# How a helical minibinder meets a bacterial DUF7832 protein

The starting design is a minibinder of 66 residues that lays the first of its three helices across its target, a bacterial DUF7832 domain-containing protein. None of these binders has been made or tested, and all structures and binding effects are computed predictions.

Target sequence: MKYDDQKWHLNDDFPMGLDEKYALTHIGFFITWIIEHNLESKLLSSKFHNEINLLKNRAITGVDFILRCCDNKLSSDDLNDTGNQFAEFYYASDQYFDDYVDLSDPHKDSIFLEPNSWDKYDEVKNIIDKRFNNWLKNSKIL

Starting binder: DKEKEERFKKFYFKFLAKSVKDVVKHYNLSDEEILELARSIAKRKAPRVDESYIEEFLEFFKKEYN

The predicted pose of the binder on its target:
């Protein structure tokens, strides 16, 4: 399953003159959170061990990671079983998009102008943490 | 593919709707004035989209606002 792809955002509503890699910012934050929680696939961790360490140390961004390691997309091959169950619940249902918009600055000309920064990641990760913890509680009960 | 692009167009619509709501909260506007504002904001923020895109956004916004 492909959860997201850079090319799906590169339409007439993508800002003219913005570097196309910034269609990946929201995807990059999600994969960063995945990797910080060890929810990446064995294939990804074995193949890109160095890049995972760079990301965990904040030496590269999630956008850099997607560009180098994930072929500009987020797919089920990037995640382990728990990661895929959560992504199907949270990402595939557009709940992540709702949260990302809720955290955005409405004065900007585009959602893709949200900063690719570690300060923004810290805001996004706090919401993803809450959604993940609630999902874990509900899944274990059922 | 086109179905995936339609899904992600709604992502952008949610942002545009937030932009309209942010402005509307500061004024006492009629429903007609709110829709005119929504059209103006969408055209300014997405200047390359066609009229069909704008009409789709306005239908999305009517459902979300009410």
């Amino acid at each position: 399953m492909k959860y997201d792809d850079q090319k799906w955002h590169l339409n007439d509503d993508f800002p003219m003159g913005l570097d196309e890699k910034y269609a990946l910012t929201h995807i990059g934050f999600f994969i960063t959170w995945i990797i910080e929680h060890n929810l990446e696939s064995k294939l990804l961790s074995s193949k890109f061990h160095n890049e995972i360490n760079l990301l965990k140390n904040r030496a590269i961004t999630g956008v850099d990671f997607i560009l180098r390691c994930c072929d500009n997309k987020l797919s089920s091959d990037d995640l382990n079983d728990t990661g895929n169950q959560f992504a199907e619940f949270y990402y595939a249902s557009d709940q992540y998009f709702d949260d990302y918009v809720d955290l955005s600055d409405p004065h900007k000309d585009s959602i893709f102008l949200e900063p690719n920064s570690w300060d923004k990641y810290d805001e996004v990760k706090n919401i993803i943490d809450k959604r993940f913890n609630n999902w874990l509680k509900n899944s274990k009960i059922l | 593919d086109k179905e995936k692009e339609e899904r992600f167009k709604k992502f952008y619509f949610k942002f545009l709707a937030k932009s309209v709501k942010d402005v509307v909260k500061h004024y006492n506007l009629s429903d007609e004035e709110i829709l005119e504002l929504a059209r103006s904001i969408a055209k300014r923020k997405a200047p390359r989209v066609d009229e069909s895109y704008i009409e789709e956004f306005l239908e999305f916004f009517k459902k979300e606002y009410n």

On that first helix, Phe8, Phe11, Tyr12 and Phe15 form an aromatic face that meets target residues including Trp8, Phe97 and Ile111. Binder Arg7, Lys14 and Arg44 pair with target aspartates, while binder Arg48, Val49 and Tyr53 hold the target loop running through Asp12 and Asp13. Each mutant is built on the best design so far, called the reference, and compared with it.

## Contacts with the target's loops

Does R48Q strengthen binding to the target? No, predicted binding gets much weaker. Arg48, in a binder loop, lies against target Asp12 and Met16 and hydrogen bonds to the backbone of target Phe14. Glutamine keeps that bond and adds another to the Asp12 backbone, but no longer reaches Met16. Arginine's length, and its positive charge beside an acidic loop, probably matter more than an extra hydrogen bond.

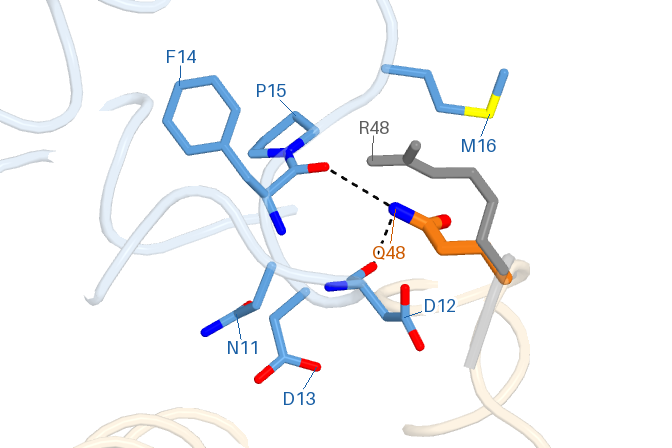
R48Q beside target Asp12, Phe14 and Met16, with the old side chain in gray, the new one in orange and target residues in blue. Here and below, any dashes link polar atoms that lie close in one sampled model; some don't hold up in repeat predictions, and the text doesn't count them.

Will K18H let the binder engage the target more strongly? No, it is predicted to engage far less strongly. Lys18, on the first helix, hydrogen bonds to the backbone of target Val101, Asp102 and Ser104, where a helix ends. With histidine, the model finds no reliable placement. A short, mostly neutral ring is likely a poor substitute for a flexible amine among backbone carbonyls.

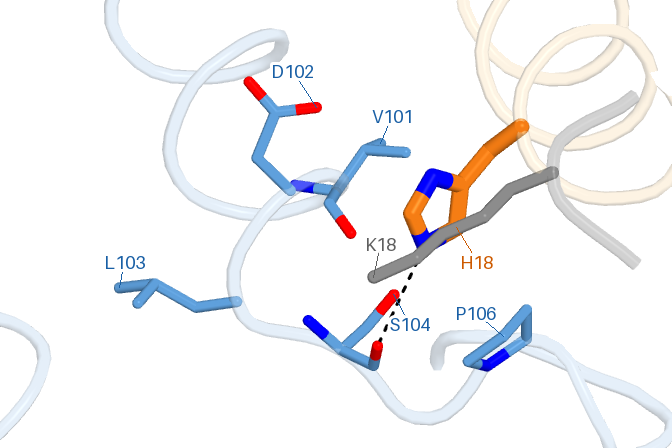
K18H near target Val101, Asp102, Ser104 and Pro106.

Is the Y53L mutant a stronger or weaker binder than the reference? Weaker, by prediction. Tyr53, on the third helix, rests against target Asp13 and hydrogen bonds to it. Leucine has no hydroxyl and makes no lasting contact with the target, which plausibly leaves this acidic loop less well held.

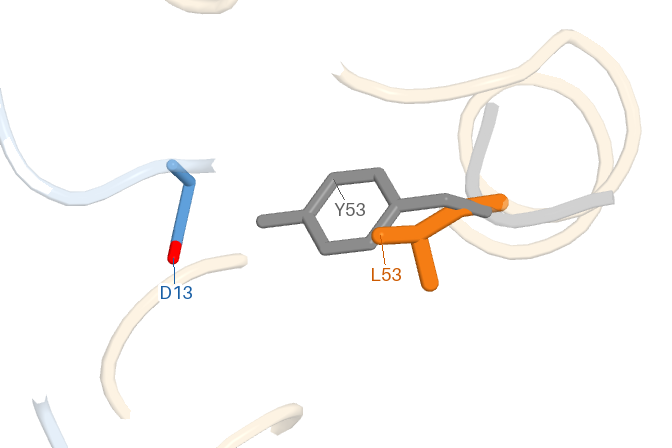
Y53L beside target Asp13.

Would S19W be a gain or a loss for binding? A large predicted loss. Ser19, on the first helix, hydrogen bonds to the backbone of target Pro106, whereas the tryptophan mutant cannot be positioned with confidence. The target loop may pass too close here to leave room for an indole ring.

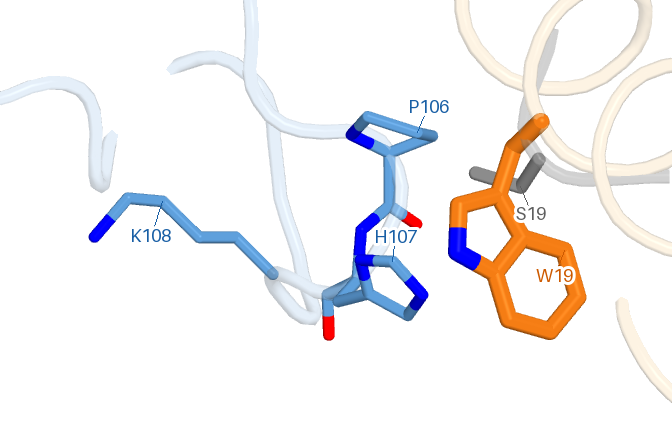
S19W, laid onto the earlier design's pose, near target Pro106, His107 and Lys108.

## Along the binder's first helix

How does binding shift, if at all, with D1G? It shifts downward in the prediction. Neither aspartate nor glycine at the binder's N-terminus touches the target consistently, yet the binder moves, and its Phe8 loses contact with target Asp4, Trp8 and Phe97. Direct contacts do not explain the movement. Aspartate often caps the start of a helix, so the effect might travel through the binder's own structure.

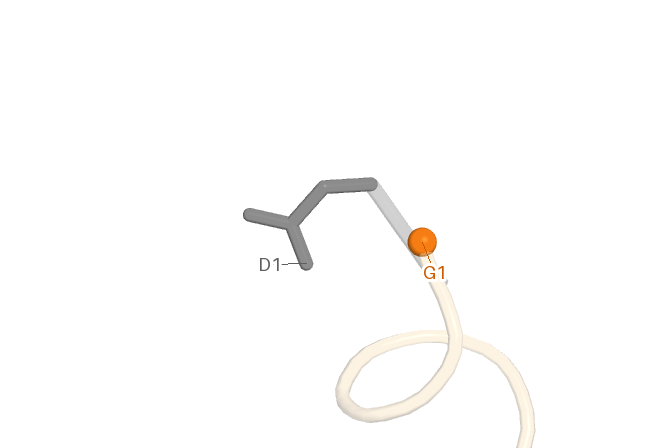
D1G, with no target residue close enough to draw.

Should the K14Y mutant bind worse than the reference? Yes, it is expected to bind worse. Binder Lys14 lies along target Val101 and Asp98 and forms a salt bridge with the latter. Tyrosine retains only the Val101 contact, suggesting that an aromatic ring cannot make up for the missing charge pair.

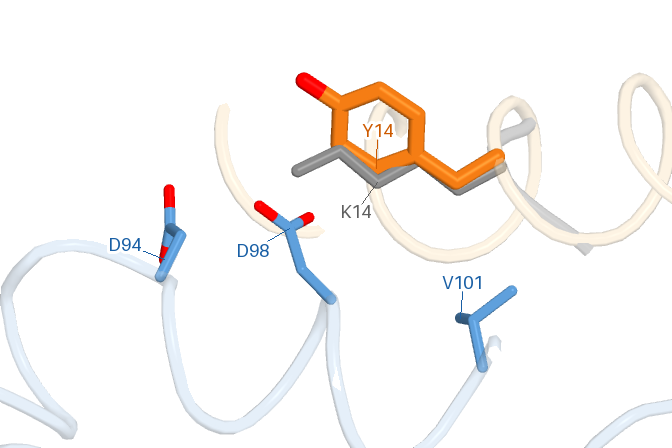
K14Y near target Asp94, Asp98 and Val101.

Does K18F strengthen binding? No, computed binding falls sharply. As with histidine at this position, no dependable bound arrangement emerges. Phenylalanine could in principle cover target Val101 and Pro106, as lysine does, but its side chain cannot donate hydrogen bonds. Both substitutions point to lysine's charged tip as the likely requirement.

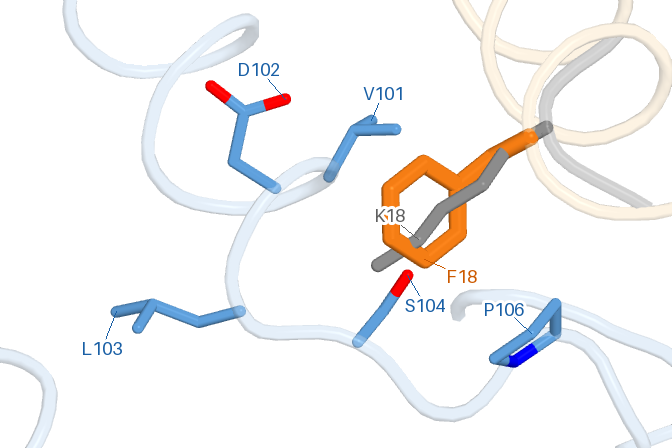
K18F, laid onto the earlier design's pose, near target Val101, Asp102, Ser104 and Pro106.

Will F15W let the binder engage more strongly? No, much less strongly in the model. Binder Phe15 nestles against the target stretch from Ser104 to Ile111. Tryptophan adds a hydrogen bond to Ser104 and reaches Val101 and Asp109, but gives up Pro106, while binder Phe11 loses touch with target His26 and Phe112. The larger ring seems to make its new contacts at the expense of the surrounding fit.

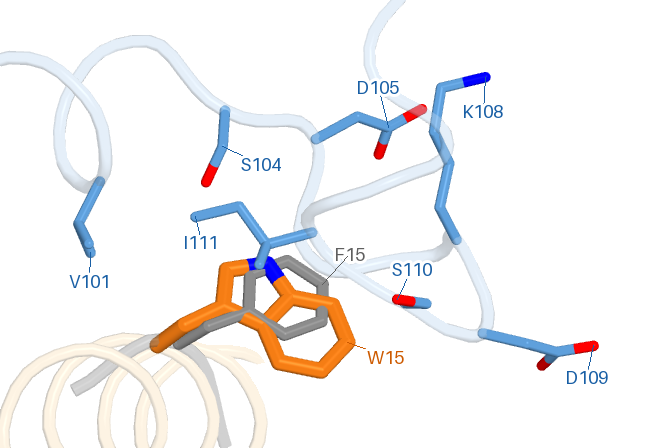
F15W among target Val101, Ser104, Asp109 and Ile111.

Is the K4A mutant stronger or weaker than the reference? Much weaker, according to the prediction. Lys4, near the start of the helix, leans on target Trp8, and with alanine the binder's placement becomes uncertain. A methyl group is probably too short to cover that ring.

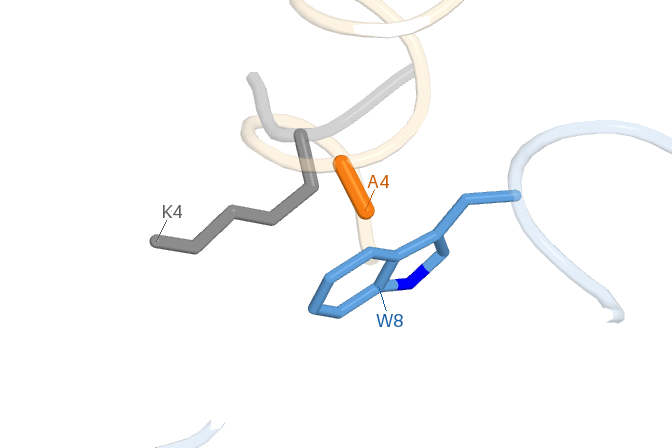
K4A, laid onto the earlier design's pose, beside target Trp8.

## The aromatic core and its rim

Would F11M be a gain or a loss? A predicted loss. Binder Phe11 occupies a pocket lined by target His9, His26, Phe97, Tyr100, Val101, Ile111 and Phe112. Methionine reaches only Phe97 and Phe112. It is suitably hydrophobic, but its slim, flexible chain appears to fill this aromatic pocket less well than a flat ring does.

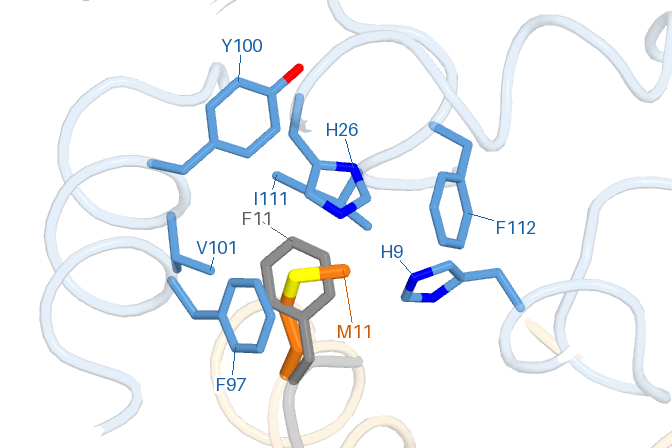
F11M among target His9, Phe97, Tyr100, Ile111 and Phe112.

How does binding shift with R48I? Predicted binding shifts steeply downward. Binder Arg48 spans the target loop from Asp12 to Met16, while the isoleucine mutant yields no trustworthy pose to inspect. Polar glutamine and nonpolar isoleucine both fare badly here, which supports the idea that reach and positive charge are what count.

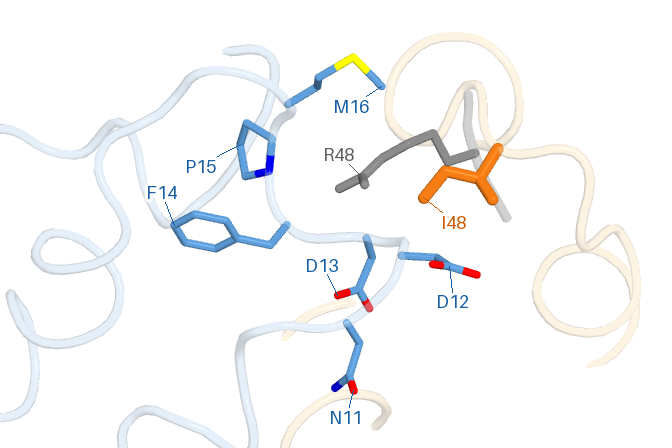
R48I, laid onto the earlier design's pose, near target Asp12, Phe14 and Met16.

Should the F11R mutant bind worse than the reference? Yes, far worse by prediction. Where phenylalanine fills the central pocket, arginine leaves the model unable to settle on a binding mode. Burying a charge among hydrophobic side chains is costly, which would explain why arginine does more harm than methionine.

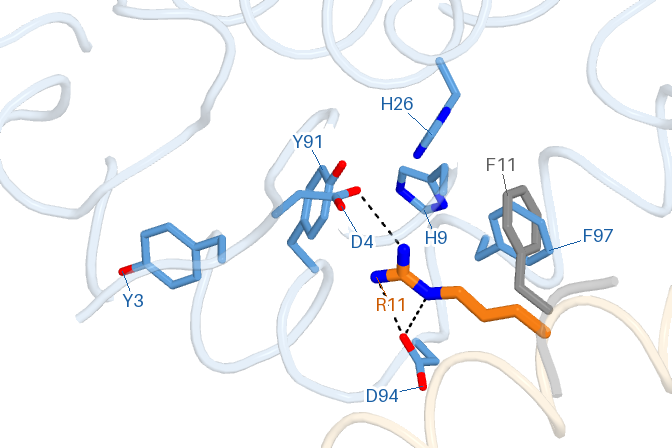
F11R near target Asp4, His9, His26, Asp94 and Phe97.

Does K4E strengthen binding? Yes, it strengthens predicted binding, and this mutant becomes the reference. Glutamate still rests on target Trp8, consistent with a need for more length than alanine offers. Elsewhere, binder Tyr12 gains contact with target Phe112, and binder Arg48 gains a hydrogen bond to the backbone of target Asn11. A negative charge near a helix's N-terminus can also stabilize it, which may contribute.

The improvement comes even though Phe11 parts from target His26, and Tyr12 from target Ser110 and the Asp109 backbone. Some weaker mutants lose these contacts too, so such losses alone are a poor guide to the outcome.

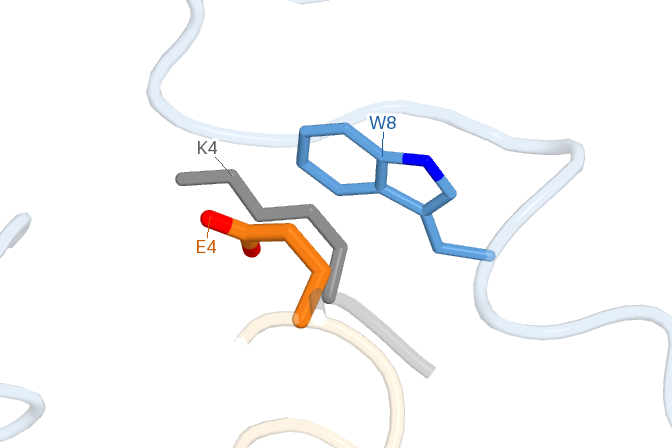
K4E beside target Trp8.

Will F15L let this new reference engage more strongly? No, the modelled interaction is far weaker. Leucine keeps target Pro106 and Ile111 and picks up Val101, but loses Ser104 and Ser110. The disturbance extends along the helix, where binder Phe8 lets go of target Asp4 and Trp8. With both a larger and a smaller side chain faring poorly, phenylalanine's shape probably helps seat the whole helix.

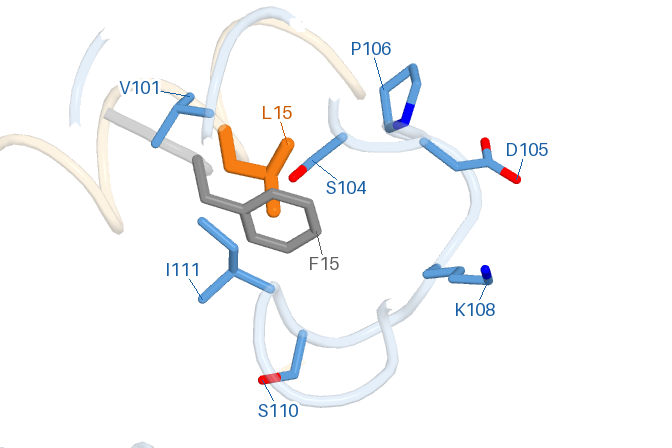
F15L among target Val101, Ser104, Pro106, Ser110 and Ile111.

## The binder's loop and positions away from the target

Is the V49L mutant stronger or weaker than the reference? It is predicted to be weaker. Val49, in the binder's loop, touches target Asp12 and Asp13, whereas leucine touches only Asp13. Neighboring Arg48 moves a backbone hydrogen bond from target Asn11 to Asp12, and binder Tyr53 no longer rests against Asp13. The extra bulk may unsettle a closely fitted cluster.

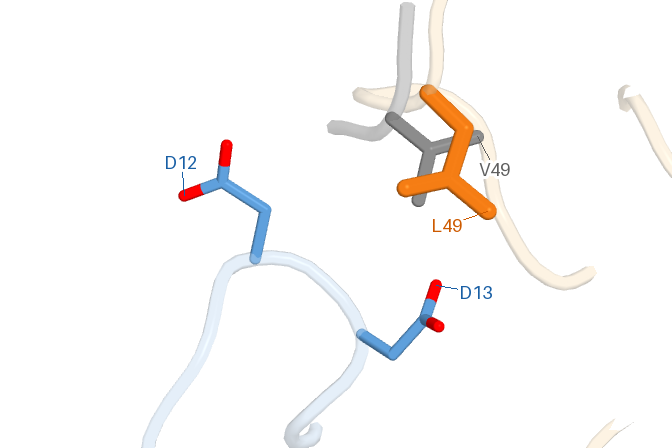
V49L beside target Asp12 and Asp13.

Would F13W be a gain or a loss? A predicted gain, so it joins K4E in the reference. Position 13 is on the binder's first helix, but neither ring makes sustained contact with the target. The visible change is next door, where binder Tyr12 gains a hydrogen bond to target Ser110. Tryptophan might adjust the binder's internal packing, though the contacts do not establish a cause.

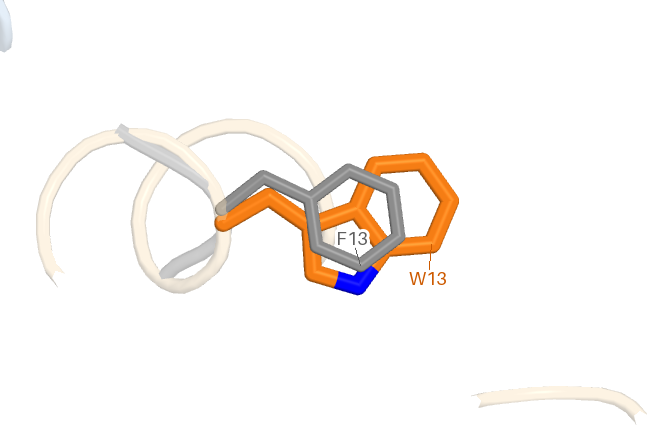
F13W, with no target residue near enough to be shown.

How does binding shift with A17K? The predicted shift is downward. Neither alanine nor lysine at this first-helix position engages the target steadily. Binder Tyr12 loses its hydrogen bond to target Ser110, and binder Phe15 trades target Asp109 for Ser104. The effect looks indirect, perhaps because a long, charged side chain fits the binder's fold less well.

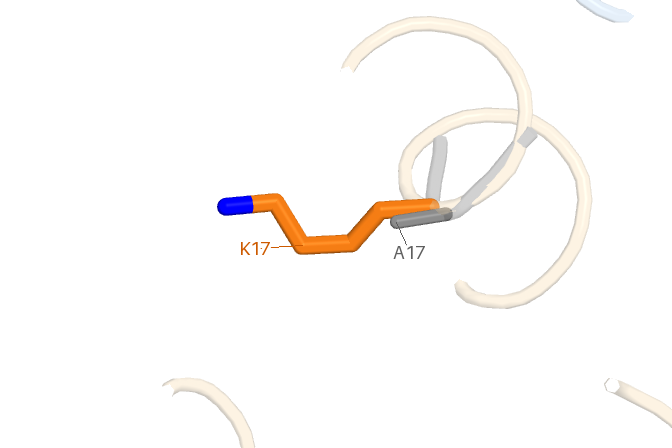
A17K, with no target residue within drawing range.

## The interface as a whole

The best design overall is K4E/F13W. It is predicted to bind far better than the starting design, and its interface is modelled with confidence.

Final binder: DKEEEERFKKFYWKFLAKSVKDVVKHYNLSDEEILELARSIAKRKAPRVDESYIEEFLEFFKKEYN

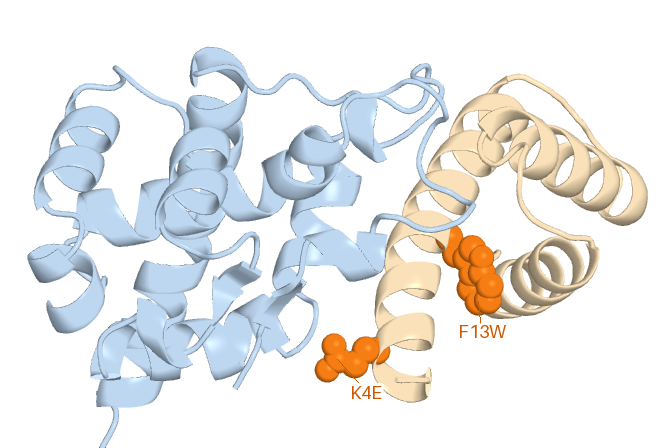
The final complex, with the target in pale blue, the binder in pale orange and the K4E/F13W side chains as orange spheres.

For this target, the predictions favor a helix with a closely fitted aromatic face. Binder Phe11 fills the pocket around target Phe97 and Phe112, binder Phe15 sits against target Ser110 and Ile111, and Phe8 and Tyr12 complete the binder's face. Around it they favor long, positive side chains: Lys14 for target Asp98, Lys18 for the backbone near target Asp102, and Arg48 for the target loop from Asn11 to Met16. That loop also prefers compact Val49 and hydrogen-bonding Tyr53 on the binder.

At binder position 4, the favored side chain is long enough to meet target Trp8, with glutamate ahead of lysine. Away from the interface, the models prefer Asp1, Trp13 and Ala17 to the alternatives tried. They argue against placing methionine or a positive charge in the central pocket, resizing binder Phe15, adding bulk at binder Ser19 or Val49, and trading away the charged side chains at binder positions 14, 18 and 48.